The target was a bacterial FlgD/Vpr Ig-like domain-containing protein.

Target sequence: MVHVSGGYGEEPRPGLRYLGQNSPNPFRAMTTIRYALPDARWVTLSIYDVRGALVRRLISGTVSAGAHQVMWDGRDGRGREVASGIYFYHLEAGEQSETKRMVLVR

Starting minibinder: DSIDSLSEEEGAELLKALFEAIDKGDEKLFVKAMKEADPSLEEKAAKYFKAIMKIPPKGWLKQFEDLFKDPELARRAMKAIVEQLKNQ

Here is the predicted structure of the unmutated complex.
């Protein structure tokens, strides 16, 4: 599991949470996913393919308030490169969730 | 008839049509774009569209507007999507 900690002192507004667009998008090798939390909470951030199958879990644990980022290298949980195409990333933070999409083009 | 036989601009226009179809929720346009890229994909395209529609966010054209300034990369993205469907 990749352990990512990246808060930079700027807190989101109370009651706000967001999941940002990955960058670059499309991406060839690596992309960065950004998100923000209003307070510390349990978070999962997972990559799914278009059929809804889990490709990789990037974050699973307690994450502090503030802005964070995590990178995905286009590999599944066994370290194998996934095929080019559409993928989704799904953030769960407490009872809230959000999903966005990205395109891998090698 | 296949994506490989299309110009970069034609392939990019197919991808644009695909994302427009998603933004509009228009299955027929989505399937048409996929069939034009690969005629064997009709049933898979319909299932893929239904899966995409379960994911709420719109704005596919907006999110990828800079991609369409690079027709070669846009065609490669369309080809990648076609291959993703063929291998499911």
């Amino acid at each position: 599991m990749v352990h990512v900690s990246g808060g930079y002192g700027e807190e989101p507004r109370p009651g706000l949470r967001y999941l940002g667009q990955n960058s670059p998008n499309p991406f060839r090798a690596m992309t960065t996913i950004r998100y923000a939390l209003p307070d510390a909470r349990w978070v999962t951030l997972s990559i799914y393919d278009v059929r809804g199958a889990l490709v990789r879990r990037l974050i699973s644990g307690t994450v502090s308030a503030g802005a964070h980022q995590v990178m995905w290298d286009g590999r599944d949980g066994r370290g194998r490169e996934v095929a080019s195409g559409i993928y989704f990333y799904h953030l769960e933070a407490g009872e809230q969730s959000e999903t966005k999409r990205m395109v891998l083009v090698r | 008839d296949s994506i490989d036989s299309l110009s970069e601009e034609e392939g990019a226009e197919l991808l644009k049509a695909l994302f427009e179809a998603i933004d509009k929720g228009d299955e027929k346009l989505f399937v048409k774009a996929m069939k034009e890229a690969d005629p064997s994909l009709e049933e898979k395209a319909a299932k893929y569209f239904k899966a995409i529609m379960k994911i709420p966010p719109k704005g596919w054209l907006k999110q990828f507007e800079d991609l369409f300034k690079d027709p070669e990369l846009a065609r490669r993205a369309m080809k990648a999507i076609v291959e993703q469907l063929k291998n499911q």

All structures and effects described here were computed by a structure prediction model, and binding was never measured.

The first design introduced I55R and A77Q into the binder and ranked far lower than its parent, the starting sequence. Loop residue I55 had lain against target F88 and T99, while A77 in helix 5 had grazed target V103 and V105. Both mutations put larger polar groups beside nonpolar surface, but the model could not place the variant reliably, so neither could be singled out.

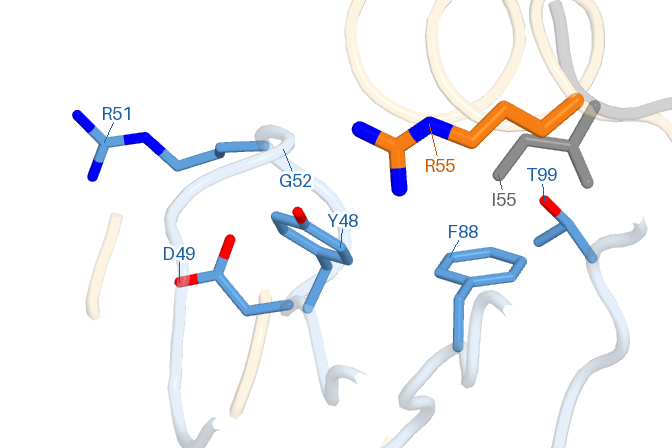
I55R, overlaid on the parent's pose, near target Y48, F88 and T99, with the old side chain gray, the new one orange and target residues blue. Only one of the repeated predictions is pictured each time, with dashes for its possible hydrogen bonds; the text follows the consensus of the predictions, so the two can differ.

F64N with Q88R was predicted to weaken binding greatly. In helix 4, F64 had covered target N25, P26 and V103, and terminal Q88 had rested on target R51. No dependable complex emerged, perhaps because asparagine offered less nonpolar surface or because arginine met a like charge.

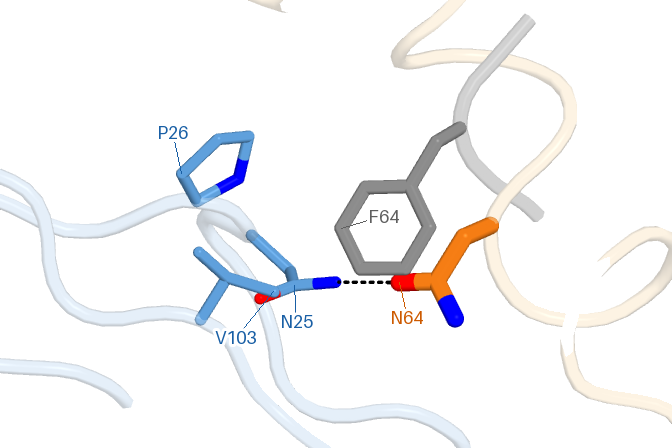
F64N beside target N25, P26 and V103.

K58I and I81T made the binder much less likely to bind, by the model, and left its position uncertain. The backbone of loop residue K58 had hydrogen-bonded to target R101, and I81 in helix 5 had touched target I86. Threonine may have been too small and polar for that hydrophobic contact.

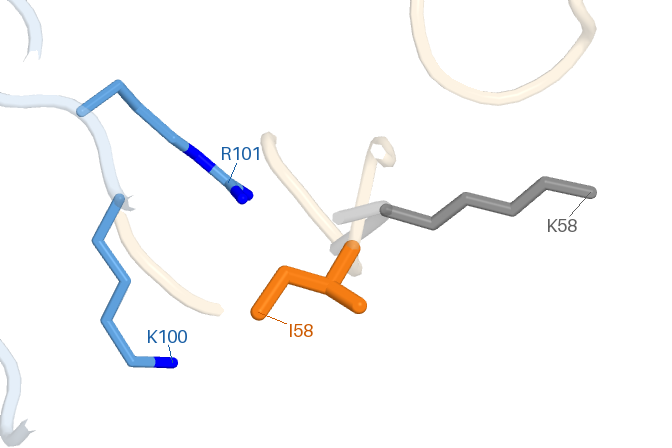
K58I, overlaid on the parent's pose, near target K100 and R101.

For L73P with A80P, the predicted effect was strongly negative, with no clear binding mode. These helix 5 residues had met target V105 and S84, respectively. Proline lacks the amide hydrogen needed for helical hydrogen bonding, so the pair probably distorted the helix.

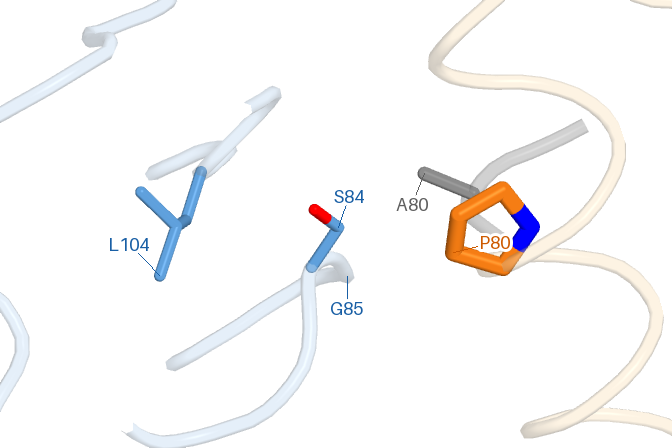
A80P beside target S84, G85 and L104.

Y48F with P57I ranked higher and became the parent. In helix 3, F48 kept the tyrosine's contacts with target V50 and I86. Loop residue P57 had offered a backbone hydrogen bond to target R101, whereas I57 spread across target F88, T99, K100 and R101. Binder A51 also reached target V50. The added packing may have outweighed the loss of hydrogen bonds, including those from binder Q63 to target R101.

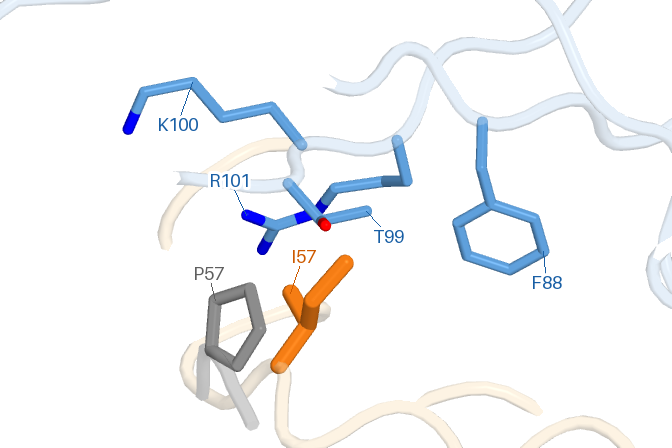
P57I beside target F88, T99, K100 and R101.

The design carrying L67T and Q84L was far inferior by the score and could not be docked with certainty. L67 in helix 4 had leaned on target P26. Q84 in helix 5 had lain against target G85 and I86, hydrogen-bonding to the latter's backbone. A leucine side chain cannot form that bond, and threonine offers less nonpolar surface, so either could have mattered.

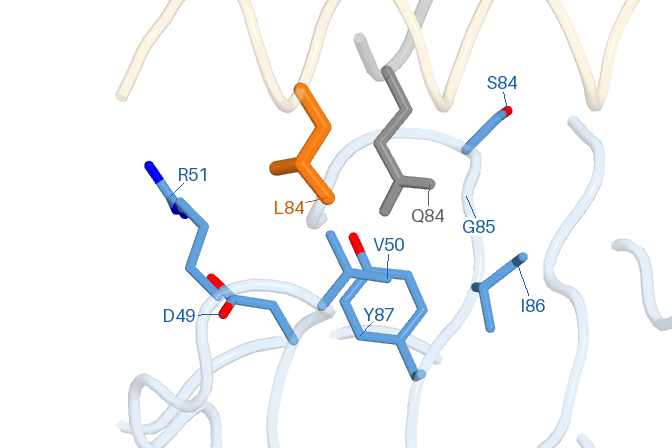
Q84L beside target V50, G85, I86 and Y87.

R76W and I81V, both in helix 5, were predicted to weaken binding sharply. Although close to the like charge of target R28, R76 had touched target V105 and hydrogen-bonded to the backbone of target R106. W76 made no lasting contact, while V81 still met target I86. Binder A51 left target V50, and new hydrogen bonds from binder Q63 to target Q21 and R101 apparently did not compensate.

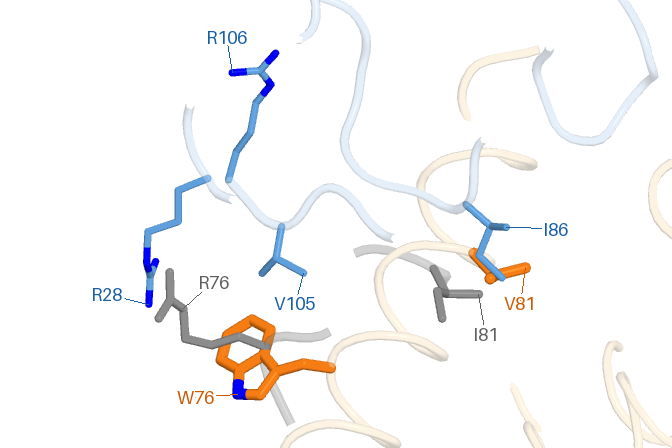
R76W and I81V with target R28, I86, V105 and R106.

I55V with A77W ranked far lower, and the arrangement of the complex was unresolved. Valine shortened the side chain facing target F88 and T99, while tryptophan added bulk where alanine had only brushed target V103 and V105. Together with the first design, this hinted at limited room around binder position 77.

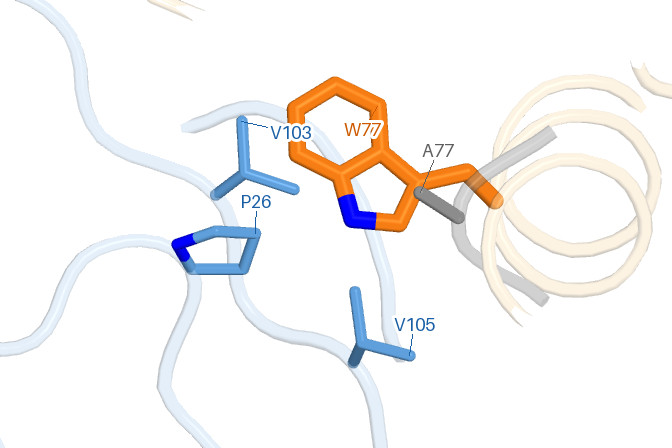
A77W beside target P26, V103 and V105.

With A51M and Q63F, the predicted effect was negative. M51 in helix 3 kept target V50 and added target F88, while F63 in helix 4 retained the glutamine's packing against target Q21 and R101. However, binder F64 lost target N25 and P26, and binder G59 lost its backbone hydrogen bond to target R101. The larger side chains may have displaced these neighbors.

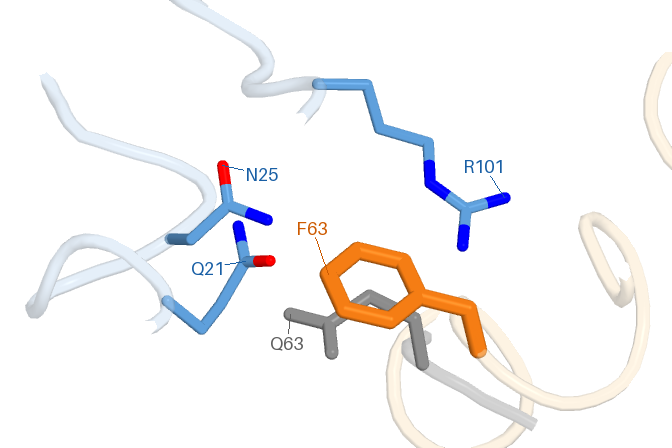
Q63F beside target Q21, N25 and R101.

A51K and A80N left the binder far less likely to bind, by the model, which found no trustworthy placement. The alanines had sat against target V50 and S84, respectively. These close contacts may have lacked space for larger polar groups, and asparagine also favors helices less than alanine does.

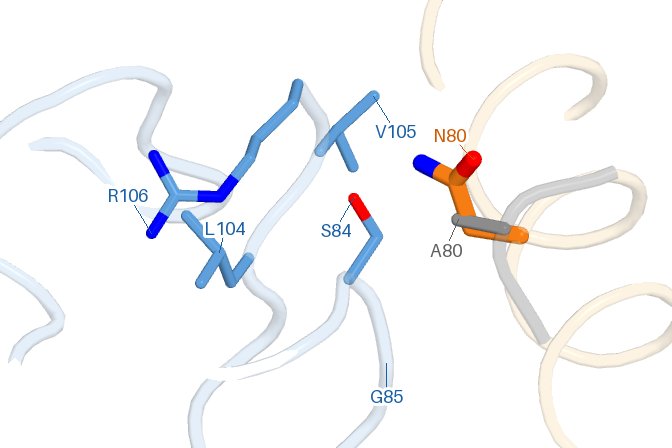
A80N beside target S84, G85 and V105.

I55R with L61K was predicted to strengthen binding, and both were carried forward. R55 retained the isoleucine's contact with target F88 but not with T99. Position 61 in helix 4 stayed clear of the target before and after, so the contacts did not explain the gain. Arginine was evidently acceptable at 55 in this parent, adding to the suspicion that A77Q had harmed the first design.

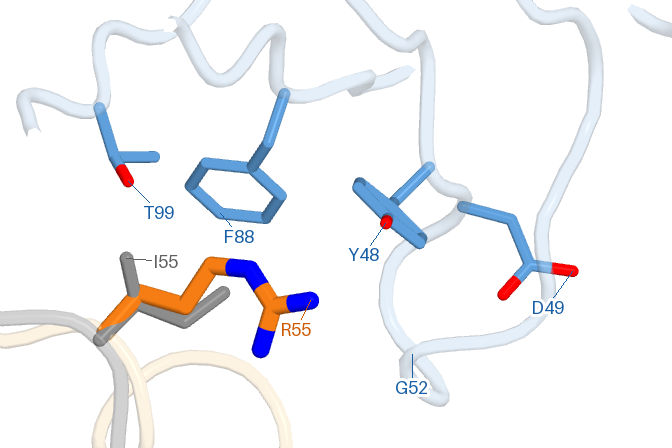
I55R beside target Y48, G52, F88 and T99.

L67I with I81N ranked far lower and yielded no credible complex. The parent residues had contacted target P26 and I86, respectively. As with I81T, a polar group now replaced a hydrophobic one opposite target I86, although isoleucine's different branching at 67 could also have contributed.

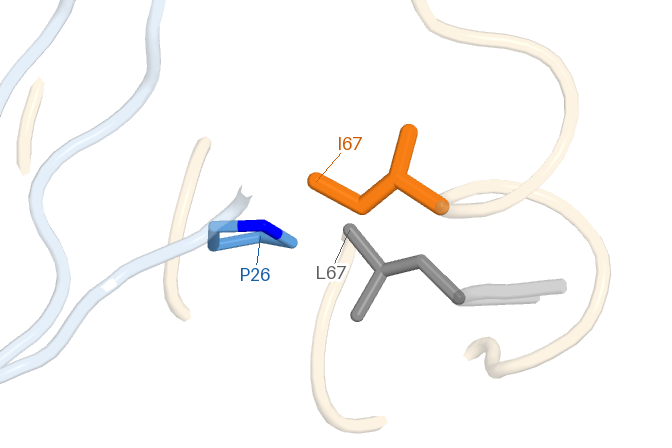
L67I beside target P26.

R55Y and L67F gave a design much inferior by the score. Where arginine had rested on target F88, Y55 only skimmed it and target G52. F67 still met target P26, now joined by binder L73. Binder A51, I57 and G59 lost interactions with target V50, K100 and R101, respectively, suggesting that the rigid rings had shifted the fit.

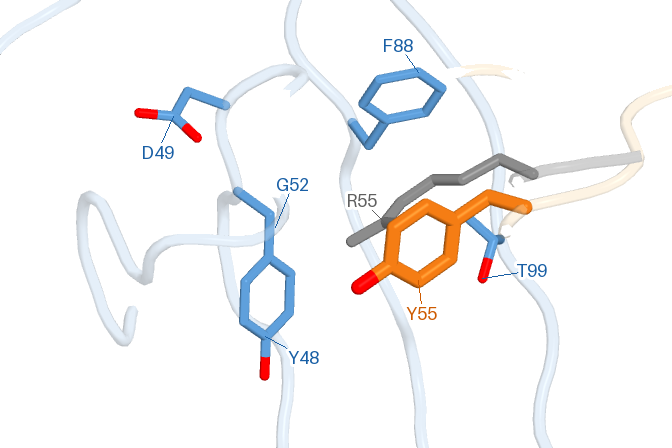
R55Y beside target Y48, G52, F88 and T99.

For I52F with R55Y, the predicted effect was again strongly negative. I52 in helix 3 had only grazed target V50 and I86, whereas F52 pressed against both and against target F88. Y55 kept target F88 and added T99, and both new residues formed backbone hydrogen bonds to target R101. Yet binder F48 and A51 lost target V50, and binder I57 lost target F88, so the rings may have crowded out existing contacts.

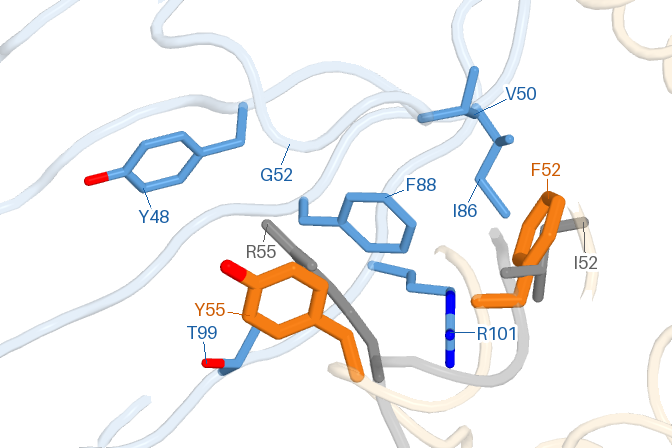
R55Y and I52F with target V50, I86, F88, T99 and R101.

I57M with A77Q was predicted to weaken binding substantially, and the binder's orientation became doubtful. I57 had spanned target F88 and T99 through R101, while A77 had lightly touched target V105. Flexible methionine may have fitted less well, but every design that enlarged position 77 had fallen steeply, again suggesting restricted space.

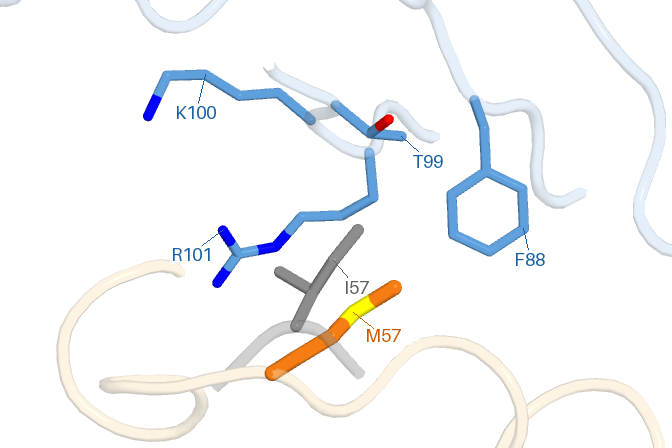
I57M, overlaid on the parent's pose, near target F88, T99, K100 and R101.

F48S with I57P was superior by the score and became the parent. S48 traded packing against target V50 for a hydrogen bond to its backbone. The restored P57 kept target F88, T99 and K100 but not R101. Binder F19 in helix 1 newly met target I86 and R101, forming a backbone hydrogen bond to the latter. Meanwhile, binder A51, R55 and G59 lost interactions with target V50, F88 and R101, respectively. The interface appeared to have rearranged, and neither mutation could be credited alone.

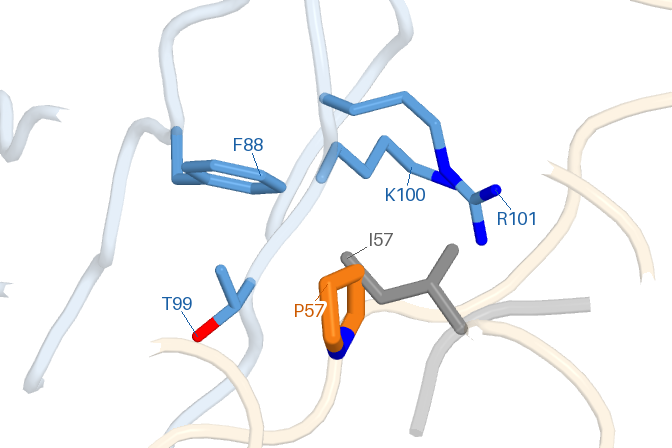
I57P beside target F88, T99, K100 and R101.

W60E with R76F left predicted binding essentially unchanged, and the parent was retained. Loop residue W60 had lain against target R101, but E60 made no persistent contact despite its complementary charge. F76, unlike the earlier tryptophan, preserved the contact with target V105, while binder L73 lost target P26. Either these losses mattered little or the mutations offset each other.

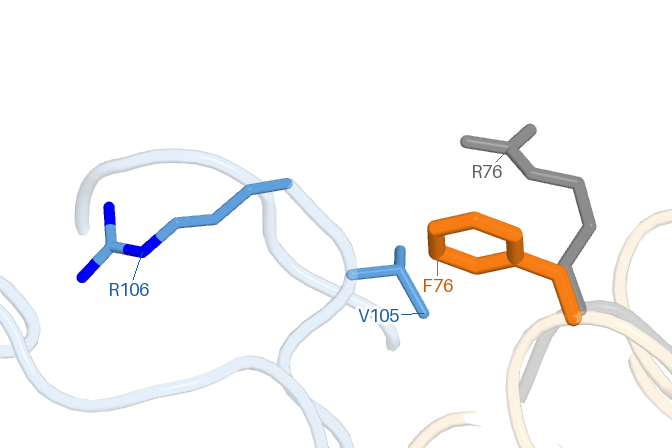
R76F beside target V105 and R106.

The best design overall came from the F48S and I57P step. It differed from the start by Y48S, I55R and L61K, ranked far higher, and had a confidently predicted interface.

Final minibinder: DSIDSLSEEEGAELLKALFEAIDKGDEKLFVKAMKEADPSLEEKAAKSFKAIMKRPPKGWKKQFEDLFKDPELARRAMKAIVEQLKNQ

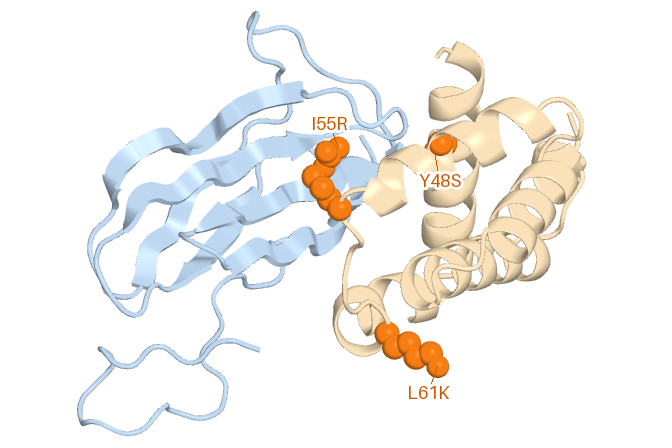
The final complex, with the target pale blue, the binder pale orange and side chains that differ from the start as orange spheres.

Although paired mutations limited conclusions about single positions, the predictions favored nonpolar packing on the target's strands and adjoining loops. Binder F64 covered target Q21, N25, R101 and V103, L67 and L73 met target P26, and L73 and R76 met target V105. Binder F19 and I81 lay against target I86, I52 and P57 against target F88, and F19, I22 and W60 against target R101.

The favored polar residues were those that reached the target backbone: binder S48 to target V50, R55 to target G52, and Q84 to target I86, with Q84 also bonding to target Y87. The binder backbone at 55 and 58 hydrogen-bonded to target T99, and R55 lay against target Y48 and H90.

The predictions also favored keeping alanine at binder positions 51, 77 and 80, leucine at 67 and isoleucine at 81, whereas 60 and 76 appeared to allow some variation. Designs ranked much lower when they contained prolines in helix 5, polar residues at 64, 67 or 81, leucine at 84, or large rings at 52, 55 or 77, even when those rings added contacts.